We started from a nanobody laid against a winged helix-turn-helix transcriptional regulator, a member of a protein family best known for binding DNA.

Target sequence: MKKIKYGAFCELYGKSLRNRALEYVLELNRLDFAVGDLAREIGISRPKAYQIIGELEKEELVRKSRIVGGTQLYVLNETDGRVKILRKAFRECLKSVMEYHEAGKIALSA

Starting nanobody: EVQLQASGGGLVQAGGSLRLSCAASRSLFRRTGYGWYRQAPGKQRELVASIIDDEDTNYPDSVKGRFAISRDNAENTVYLQMNSLKPEDTAVYYCNTVRVLGRFFWGQGTQVTVSS

The two are predicted to dock like this:
């Protein structure tokens, strides 16, 4: 099992697989996604990814969007008031990353 | 891994304008935030424009009102419109995506030279 990499949102609000999945979805903003792609990108099993997205959908934080090639896609439920707050918090996390980068403290990788 | 290529630089007279372009090298991957940075000889690289979620733009006072960042999501391209250019704006300009994971790869920049 690969080590999960947590971003600035998770560093602030908690390092959990749920929060990492939410961080991934928030970074996509208005783009829909396949649960399999989320699983691959954040480094978790497909069953775990479906469990998390199912929970988020039950809570109405994400919703079904469209079906492409037999695959159900999901998207952030942007009209939900709690989602609007999460998006604002996420934008502040991105600003903090920009401020760190602006100060010339850059993590370089090859 | 995402690498962005800045283009559109050149030599321009003070008071002139230039528009820089930045196209993502991985078209299948969209980002929520982008930034334009510049580095003049002997100075540290600095942020000169950022855009988050297509609407949340930010600029330092040194360029506010003169520079404008925008993005075209269909083309995965970010622009920097630079107006009322001053010799002090002379620098190599870079673009980059702002990722929540905080990893950056610097591509080649584009030289902007403003003559008096």
């Amino acid at each position: 099992m690969k080590k999960i990499k947590y971003g600035a949102f998770c560093e602030l609000y908690g390092k959990s697989l749920r929060n990492r999945a939410l961080e991934y979805v928030l970074e996509l903003n208005r783009l829909d996604f396949a649960v399999g792609d989320l699983a691959r990108e954040i480094g978790i099993s497909r069953p775990k990814a479906y469990q998390i997205i199912g929970e988020l959908e039950k809570e109405e934080l994400v919703r079904k969007s469209r079906i492409v090639g037999g695959t159900q896609l999901y998207v952030l439920n942007e009209t939900d008031g709690r989602v609007k707050i999460l998006r604002k918090a996420f934008r502040e996390c991105l600003k903090s990353v920009m401020e760190y980068h602006e100060a010339g403290k850059i993590a370089l990788s090859a | 891994e995402v690498q962005l290529q800045a283009s559109g630089g050149g030599l321009v007279q003070a008071g002139g304008s230039l528009r820089l372009s930045c196209a993502a090298s991985r078209s299948l991957f969209r980002r929520t935030g982008y930034g334009w940075y510049r580095q003049a000889p002997g100075k540290q690289r600095e942020l000169v424009a950022s855009i988050i979620d297509d609407e949340d733009t930010n600029y330092p006072d040194s360029v506010k009102g003169r520079f404008a960042i925008s993005r075209d999501n269909a083309e995965n391209t970010v622009y920097l419109q630079m107006n009322s250019l001053k010799p002090e704006d002379t620098a190599v300009y870079y673009c980059n995506t702002v990722r929540v994971l905080g990893r950056f790869f610097w591509g080649q920049g584009t030289q902007v030279t403003v003559s008096s």

Residues are numbered sequentially along each chain, not by an antibody scheme. Everything I describe, contacts and verdicts alike, is a prediction model's reading of the interface and not a laboratory measurement, so whether any of these designs really binds is unknown.

The starting design sat across a helical face of the target. In its third loop, CDR3, Val100 lay against the target's Ala8, Glu23, Glu27 and Phe90 and paired with Ala8 backbone to backbone. Next to it, Arg99 made a salt bridge with the target's Glu27, and Leu101 rested on Lys5 and Tyr6. In CDR2, Ile52 covered Arg91, Leu94, Lys95 and Met98, while Asp53 and Asp56 met the positive charges of Arg87, Arg91 and Lys95. CDR1 contributed Arg30 on the target's Leu31 and Thr32 on its Glu27.

Edits were made on the best design so far, which I'll call the parent.

## Mutant 1: S50K, N58S

Both edits were in CDR2. Ser50 sat against the target's Met98, and Asn58 only grazed Lys95. With the two edits in place, the modelled interface deteriorated, and the parent stayed. Lys50 kept Met98 and gained a salt bridge with the target's Glu102, but Ser58 touched nothing steadily and the binder's Asp53 lost its packing on Arg91. Perhaps the new positive charge sat poorly in a region already holding the target's Arg91 and Lys95.

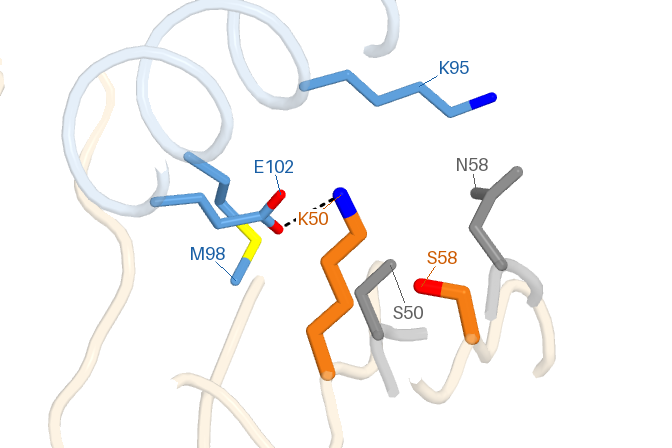
S50K and N58S near the target's Lys95, Met98 and Glu102, with the old side chains in gray, the new ones in orange and the target's residues in blue. These views use one predicted model apiece and draw its polar contacts as dashes; some don't hold up in repeat predictions, and the text doesn't count them.

## Mutant 2: I52P, F104N

Ile52, in CDR2, covered the target's Arg91, Leu94, Lys95 and Met98. Phe104, in CDR3, lay on Val97 and His101. This mutant was expected to be a weaker binder, so the parent was kept. Pro52 lost Leu94, while Asn104 stayed on His101 with a new hydrogen bond but let go of Val97. A likely reason is that both replacements offered less nonpolar surface to the target's leucine and valine.

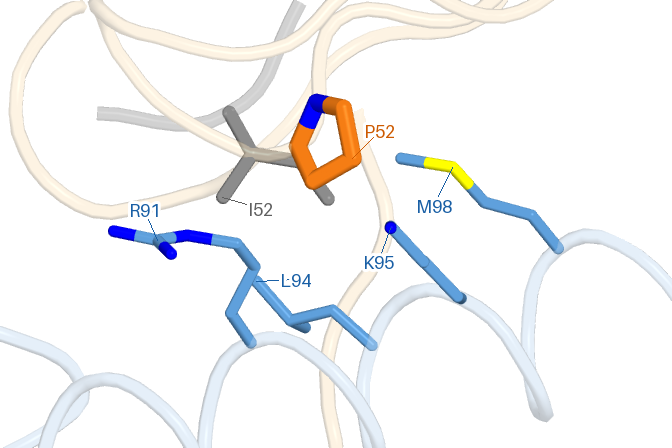
I52P beside the target's Arg91, Leu94, Lys95 and Met98.

## Mutant 3: L101F, F104Y

Both edits fell in CDR3. Leu101 rested on the target's Lys5 and Tyr6, and Phe104 on Val97 and His101. Computed binding went down sharply, and the parent was unchanged. The model no longer placed either residue with any certainty, so there were no new contacts to interpret. Both new side chains are larger than the old ones, and the loop may not have had room for them.

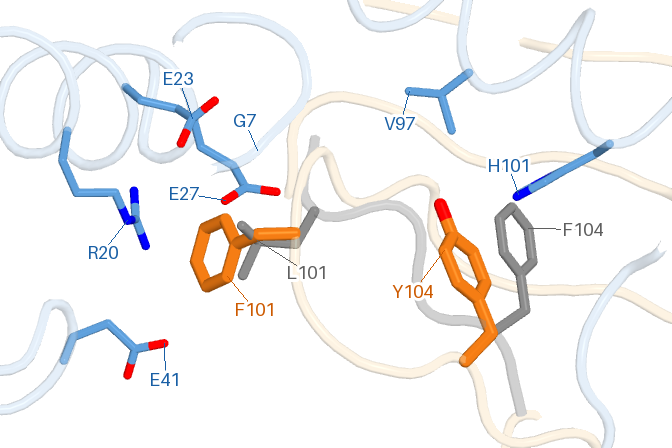
L101F and F104Y, drawn with the target's Gly7, Arg20, Glu23, Glu27, Glu41, Val97 and His101.

## Mutant 4: F29E, L101T

Phe29, in CDR1, had no steady contact with the target. Leu101 still rested on Lys5 and Tyr6. Here the modelled interface improved, and the mutant, carrying both edits, became the new parent. Thr101 touched the target's Lys5 and Gly7, and Glu29 just reached Leu31. Several older contacts disappeared, including the salt bridge from the binder's Arg99 to Glu27, so the contact list doesn't account for the gain. One possibility is that polar side chains suited these edge positions better than greasy ones.

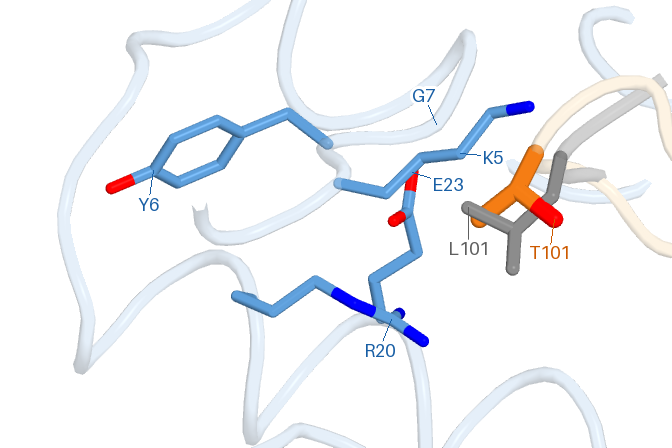
L101T near the target's Lys5, Tyr6, Gly7, Arg20 and Glu23.

## Mutant 5: T32P, V100S

Thr32, in CDR1, packed on the target's Glu27. Val100 had its place against Ala8, Glu23, Glu27 and Phe90, with the backbone pairing to Ala8. Predicted binding was reduced, and the parent held. Pro32 spread onto Phe90 and Leu94 as well as Glu27, and Arg99 regained salt bridges, but Ser100 lost Ala8 altogether, backbone pairing included. Serine is smaller and more polar than valine, which probably suited this largely nonpolar spot less well.

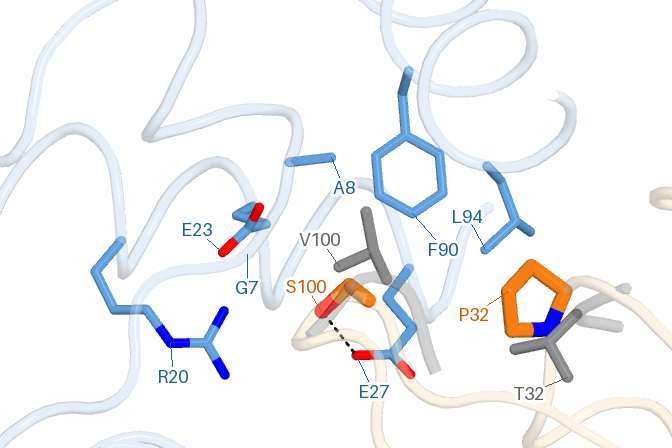
T32P and V100S among the target's Gly7, Ala8, Arg20, Glu23, Glu27, Phe90 and Leu94.

## Mutant 6: R30G, V100S

The same serine came back with a different partner. The binder's Arg30, in CDR1, packed on the target's Leu31, and Val100 was seated as before. Again the edits were predicted to impair binding, and the parent stayed. Gly30 merely brushed Glu27, Leu28 and Leu31. Ser100 kept the backbone pairing with Ala8 this time, but not the side-chain packing on it. Two mutants with V100S had now fallen short, which hinted that valine's nonpolar bulk mattered, though neither tested the edit alone.

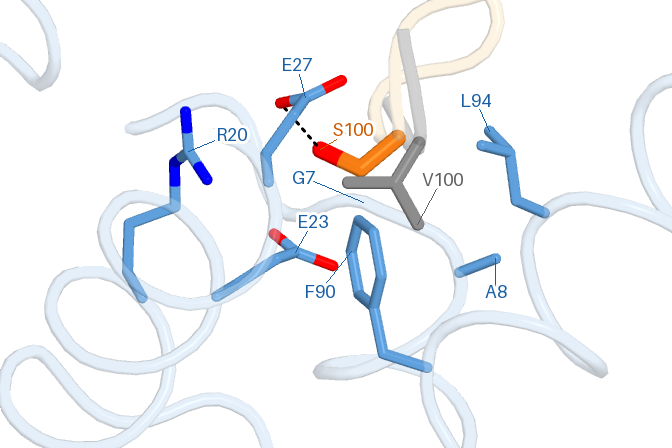
V100S near the target's Gly7, Ala8, Arg20, Glu23, Glu27, Phe90 and Leu94.

## Mutant 7: T32N, T101L

T101L put back the leucine of the starting design. Thr32 packed on the target's Glu27, and Thr101 on Lys5 and Gly7. The result was a plain step down in computed binding, and the parent went on unchanged. Asn32 made a side-chain hydrogen bond to the backbone of Glu27, while Leu101 returned to Lys5 and Tyr6. The binder's Arg103 also came near Lys5 again, and those two like charges may have cost something.

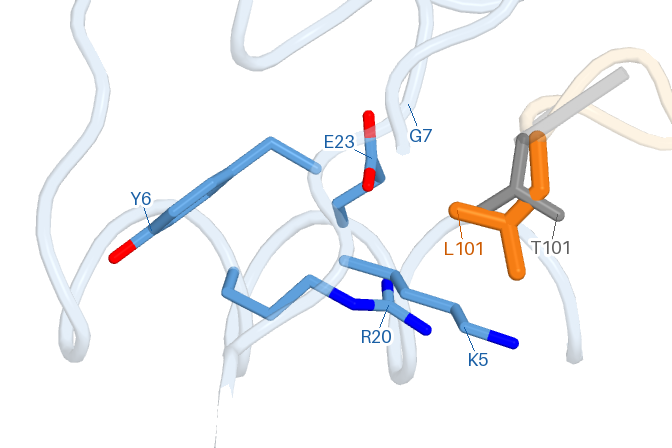
T101L with the target's Lys5, Tyr6, Gly7, Arg20 and Glu23.

## Mutant 8: I52V, N96D

In the parent, Ile52 covered the target's Arg91, Leu94 and Lys95, and Asn96, in CDR3, only skimmed Met98. The modelled interface deteriorated badly, leaving the parent in place. The whole binder shifted. Val52 touched Arg91, Leu94 and Met98 but lost Lys95, and Asp96 made no steady contact. Valine is shorter than isoleucine and may have filled the site less well, but the edits can't be separated.

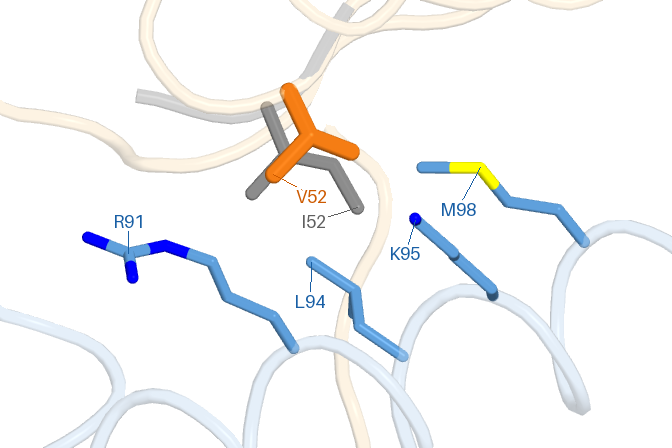
I52V facing the target's Arg91, Leu94, Lys95 and Met98.

## Mutant 9: S50Y, I52L

Ser50 rested on the target's Met98, and Ile52 on Arg91, Leu94 and Lys95. Predicted binding was essentially unchanged, and the parent was retained. Tyr50 added Lys95 to Met98, and Leu52 held the same three residues as the isoleucine. Leucine and isoleucine are equal in size and both nonpolar, which probably explains the easy exchange.

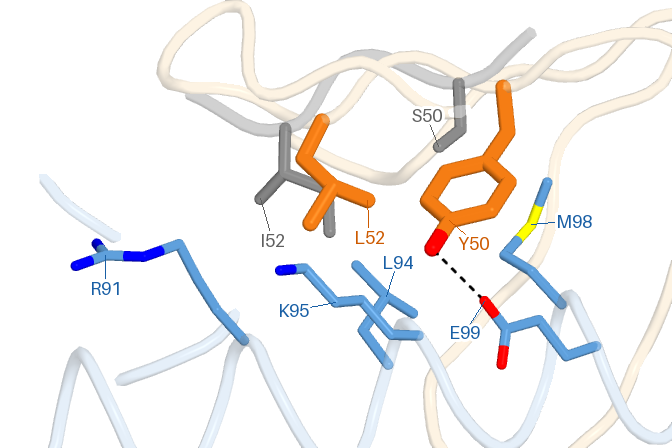
S50Y and I52L against the target's Arg91, Leu94, Lys95, Met98 and Glu99.

## Mutant 10: E29D, V100T

Glu29 lightly touched the target's Leu31, and Val100 held its usual place on Ala8, Glu23, Glu27 and Phe90. This one was expected to be a weaker binder, and the parent remained. Asp29 lost its light contact. Thr100 kept the pairing with Ala8, gained a hydrogen bond to Glu23 and reached Cys93 and Leu94, yet the verdict was still unfavorable. Threonine is close to valine in size, so its added polarity may have been the problem.

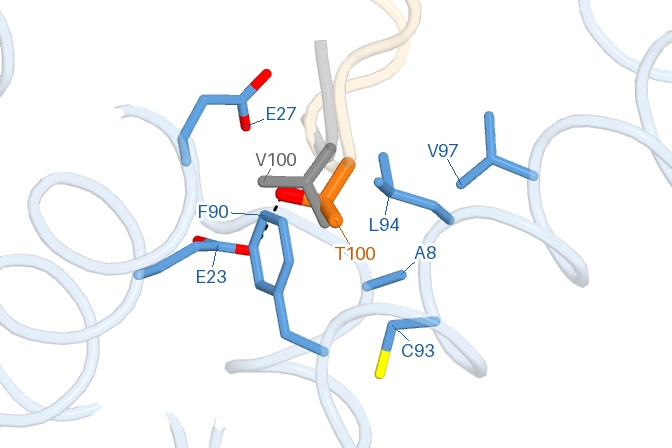
V100T by the target's Ala8, Glu23, Glu27, Phe90, Cys93, Leu94 and Val97.

## Mutant 11: R31S, N58L

The binder's Arg31, in CDR1, barely met the target's Glu27, and Asn58 packed on Lys95. Computed binding neither rose nor fell appreciably, so the parent carried on. Ser31 touched nothing steadily, and Leu58 moved over to Glu99. With so little contact at position 31 to begin with, there was probably little to lose there.

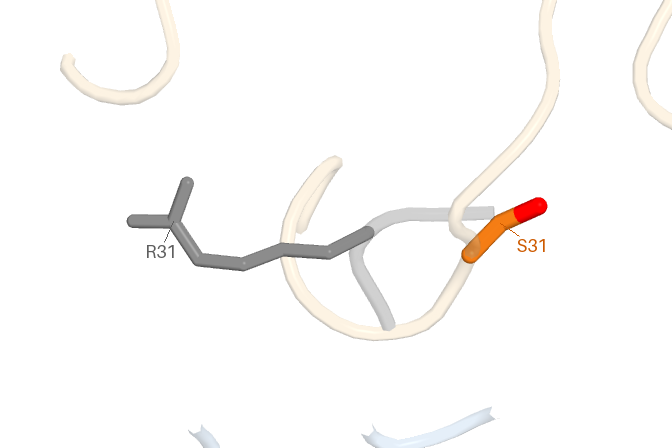
R31S, with the old binder laid onto the new pose and no target residue close enough to be drawn.

## Mutant 12: N58H, V100Y

Asn58 packed on the target's Lys95, and Val100 on Ala8, Glu23, Glu27 and Phe90. The edits were predicted to impair binding severely, and the parent was kept. His58 hardly reached Glu102. Tyr100 kept the backbone pairing with Ala8 and found a hydrogen bond to Arg20, but its neighbor Thr101 lost both Lys5 and Gly7. Tyrosine is much larger than valine and may have crowded the loop.

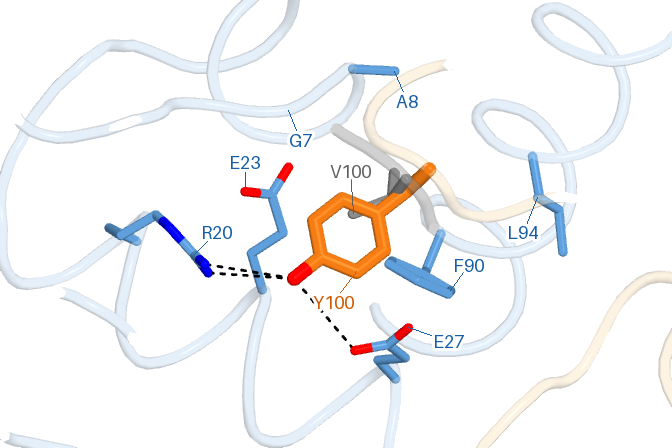
V100Y near the target's Gly7, Ala8, Arg20, Glu23, Glu27, Phe90 and Leu94.

## Mutant 13: D53G, V100G

Asp53, in CDR2, made salt bridges with the target's Arg87 and Arg91. Val100 was in its usual place. Predicted binding was greatly reduced, and the parent stood. Neither glycine was placed with confidence, so contacts can't explain the fall. The plain chemical fact is that both positions had lost their side chains, and with them a charge and a nonpolar anchor.

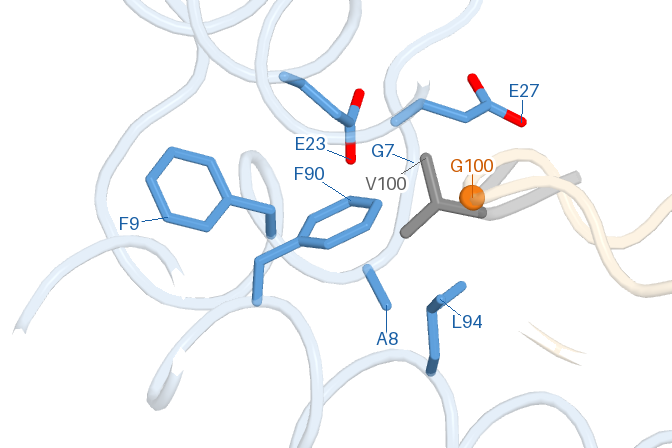
V100G among the target's Gly7, Ala8, Phe9, Glu23, Glu27, Phe90 and Leu94.

## Mutant 14: Y34R, D53G

D53G returned, now with a CDR1 edit. Tyr34 just grazed the target's Met98, and Asp53 bridged to Arg87 and Arg91. This mutant came out level with the parent, which was kept. Arg34 grazed Met98 as tyrosine had, and Gly53 touched nothing steadily. The binder's Asp54, however, formed a salt bridge with the target's Arg30, which may have made up for the lost charge. Losing Asp53 was evidently tolerable in this pairing, which cast more suspicion on V100G in the previous mutant.

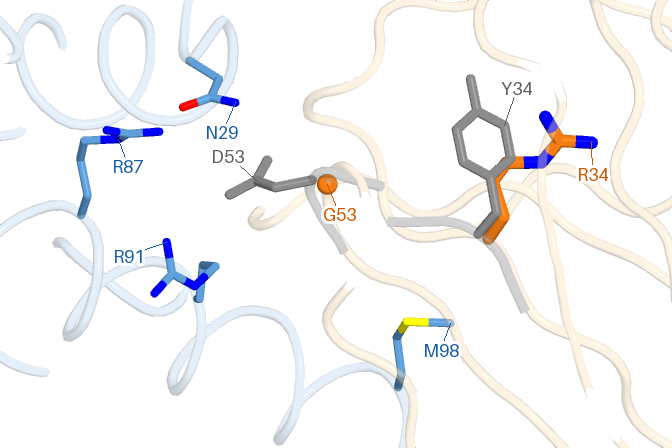
Y34R and D53G with the target's Asn29, Arg87, Arg91 and Met98.

## Mutant 15: D53A, F104S

Asp53 made its salt bridges with the target's Arg87 and Arg91, and Phe104 packed on Val97 and His101. The modelled interface improved, and this mutant became the new parent, with both edits carried forward. The binder shifted on the target. Ala53 and Ser104 made only light contacts, but in CDR1 Ser27 now packed on Leu31 and Glu29 hydrogen-bonded to Asn29. The salt bridge from Asp56 to Lys95 was lost. Two smaller side chains may have let the binder settle differently, though which edit mattered is unresolved.

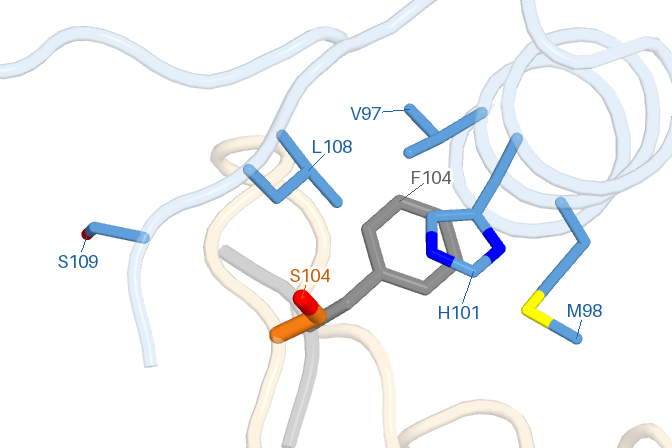
F104S close to the target's Val97, Met98, His101, Leu108 and Ser109.

## Mutant 16: R31Y, R99Y

In the new pose the binder's Arg31 paired backbone to backbone with the target's Glu27, but also lay near the like charges of Arg87 and Arg91. Arg99 made a salt bridge with Glu27. Predicted binding was about the same, and the parent stayed. The pose moved again. Tyr31 had no steady contact, Tyr99 packed on Glu27 without the salt bridge, and Glu29 lost Asn29. Relief from the crowding of positive charges may have balanced those losses.

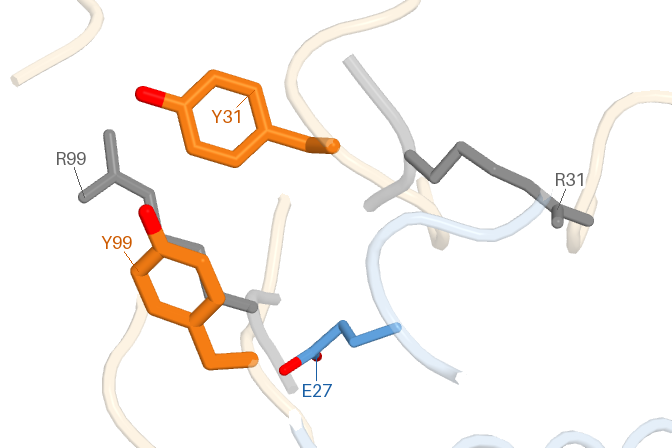
R31Y and R99Y by the target's Glu27, with the old binder laid onto the new pose.

## Mutant 17: Y34F, G102A

Tyr34 skimmed the target's Met98, and Gly102, in CDR3, skimmed Val97 and Ile106. Computed binding went down by a wide margin, and the parent was retained. The pose shifted: Phe34 lost its contact, Ala102 kept only Val97, and the CDR1 contacts of Ser27 with Leu31 and Glu29 with Asn29 vanished. Even one extra methyl group at position 102 may have been too much, but Y34F could share the blame.

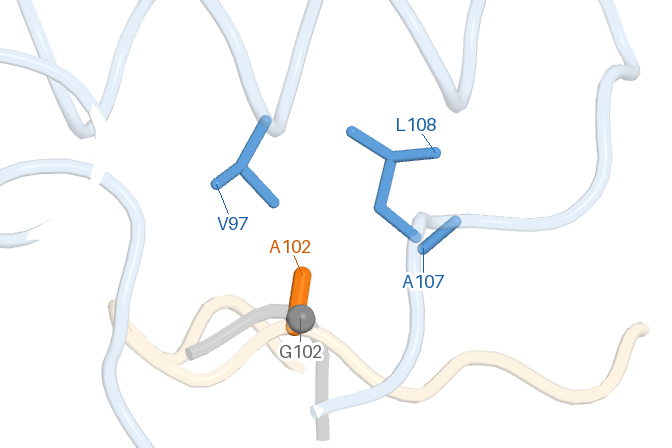
G102A near the target's Val97, Ala107 and Leu108.

## Mutant 18: E29D, N96H

Glu29 now hydrogen-bonded to the target's Asn29 and made a salt bridge with its Arg30, while Asn96 hydrogen-bonded to His101. The mutant was expected to be a much weaker binder, and the parent held. Asp29 kept only Leu31, and His96 packed on His101 without the hydrogen bond. Aspartate carries the same charge as glutamate on a shorter side chain, so it may not have reached far enough.

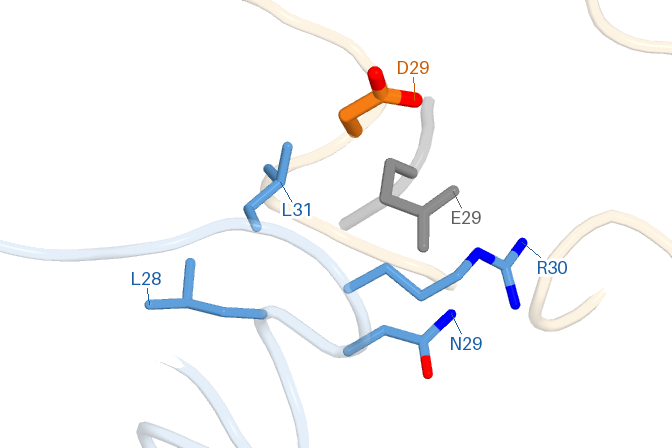
E29D beside the target's Leu28, Asn29, Arg30 and Leu31.

## Where the design ended

The overall best was the parent from mutant 15, which carried F29E, D53A, L101T and F104S. Its interface was modelled with confidence, and its predicted binding was far better than the starting design's.

Final nanobody: EVQLQASGGGLVQAGGSLRLSCAASRSLERRTGYGWYRQAPGKQRELVASIIADEDTNYPDSVKGRFAISRDNAENTVYLQMNSLKPEDTAVYYCNTVRVTGRSFWGQGTQVTVSS

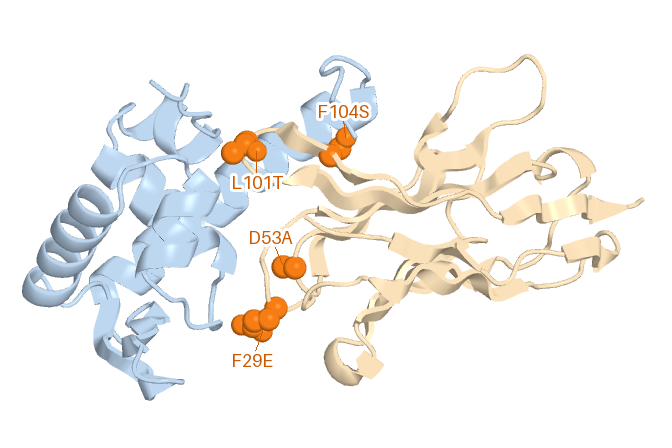
The whole final complex, with the target in pale blue, the binder in pale orange and the side chains that differ from the start as orange spheres.

## What this target wants from a binder

The predictions favor a valine at position 100, against the target's Ala8 and Phe90. Serine, threonine, tyrosine and glycine all came with losses, though always alongside a second edit. Position 52 favors a full-sized aliphatic side chain over Leu94 and Lys95: leucine matched isoleucine, while mutants with valine or proline did worse.

At position 29, glutamate looks preferable to aspartate, within reach of the target's Asn29 and Arg30. Threonine at 101, beside Lys5 and Gly7, looks better than leucine, and the mutant with phenylalanine fared very badly. At 104, serine was in the winning pair, while asparagine and tyrosine were in losing ones. Glycine at 102 is best left alone.

Some positions seem forgiving. Arg31 could be replaced, and Asp53 could go despite its salt bridges. Lysine at 50 is one to avoid, even though it found a partner in Glu102. A new contact did not guarantee a better prediction. Since every mutant paired two edits, these remain leanings, and single edits would be the way to test them.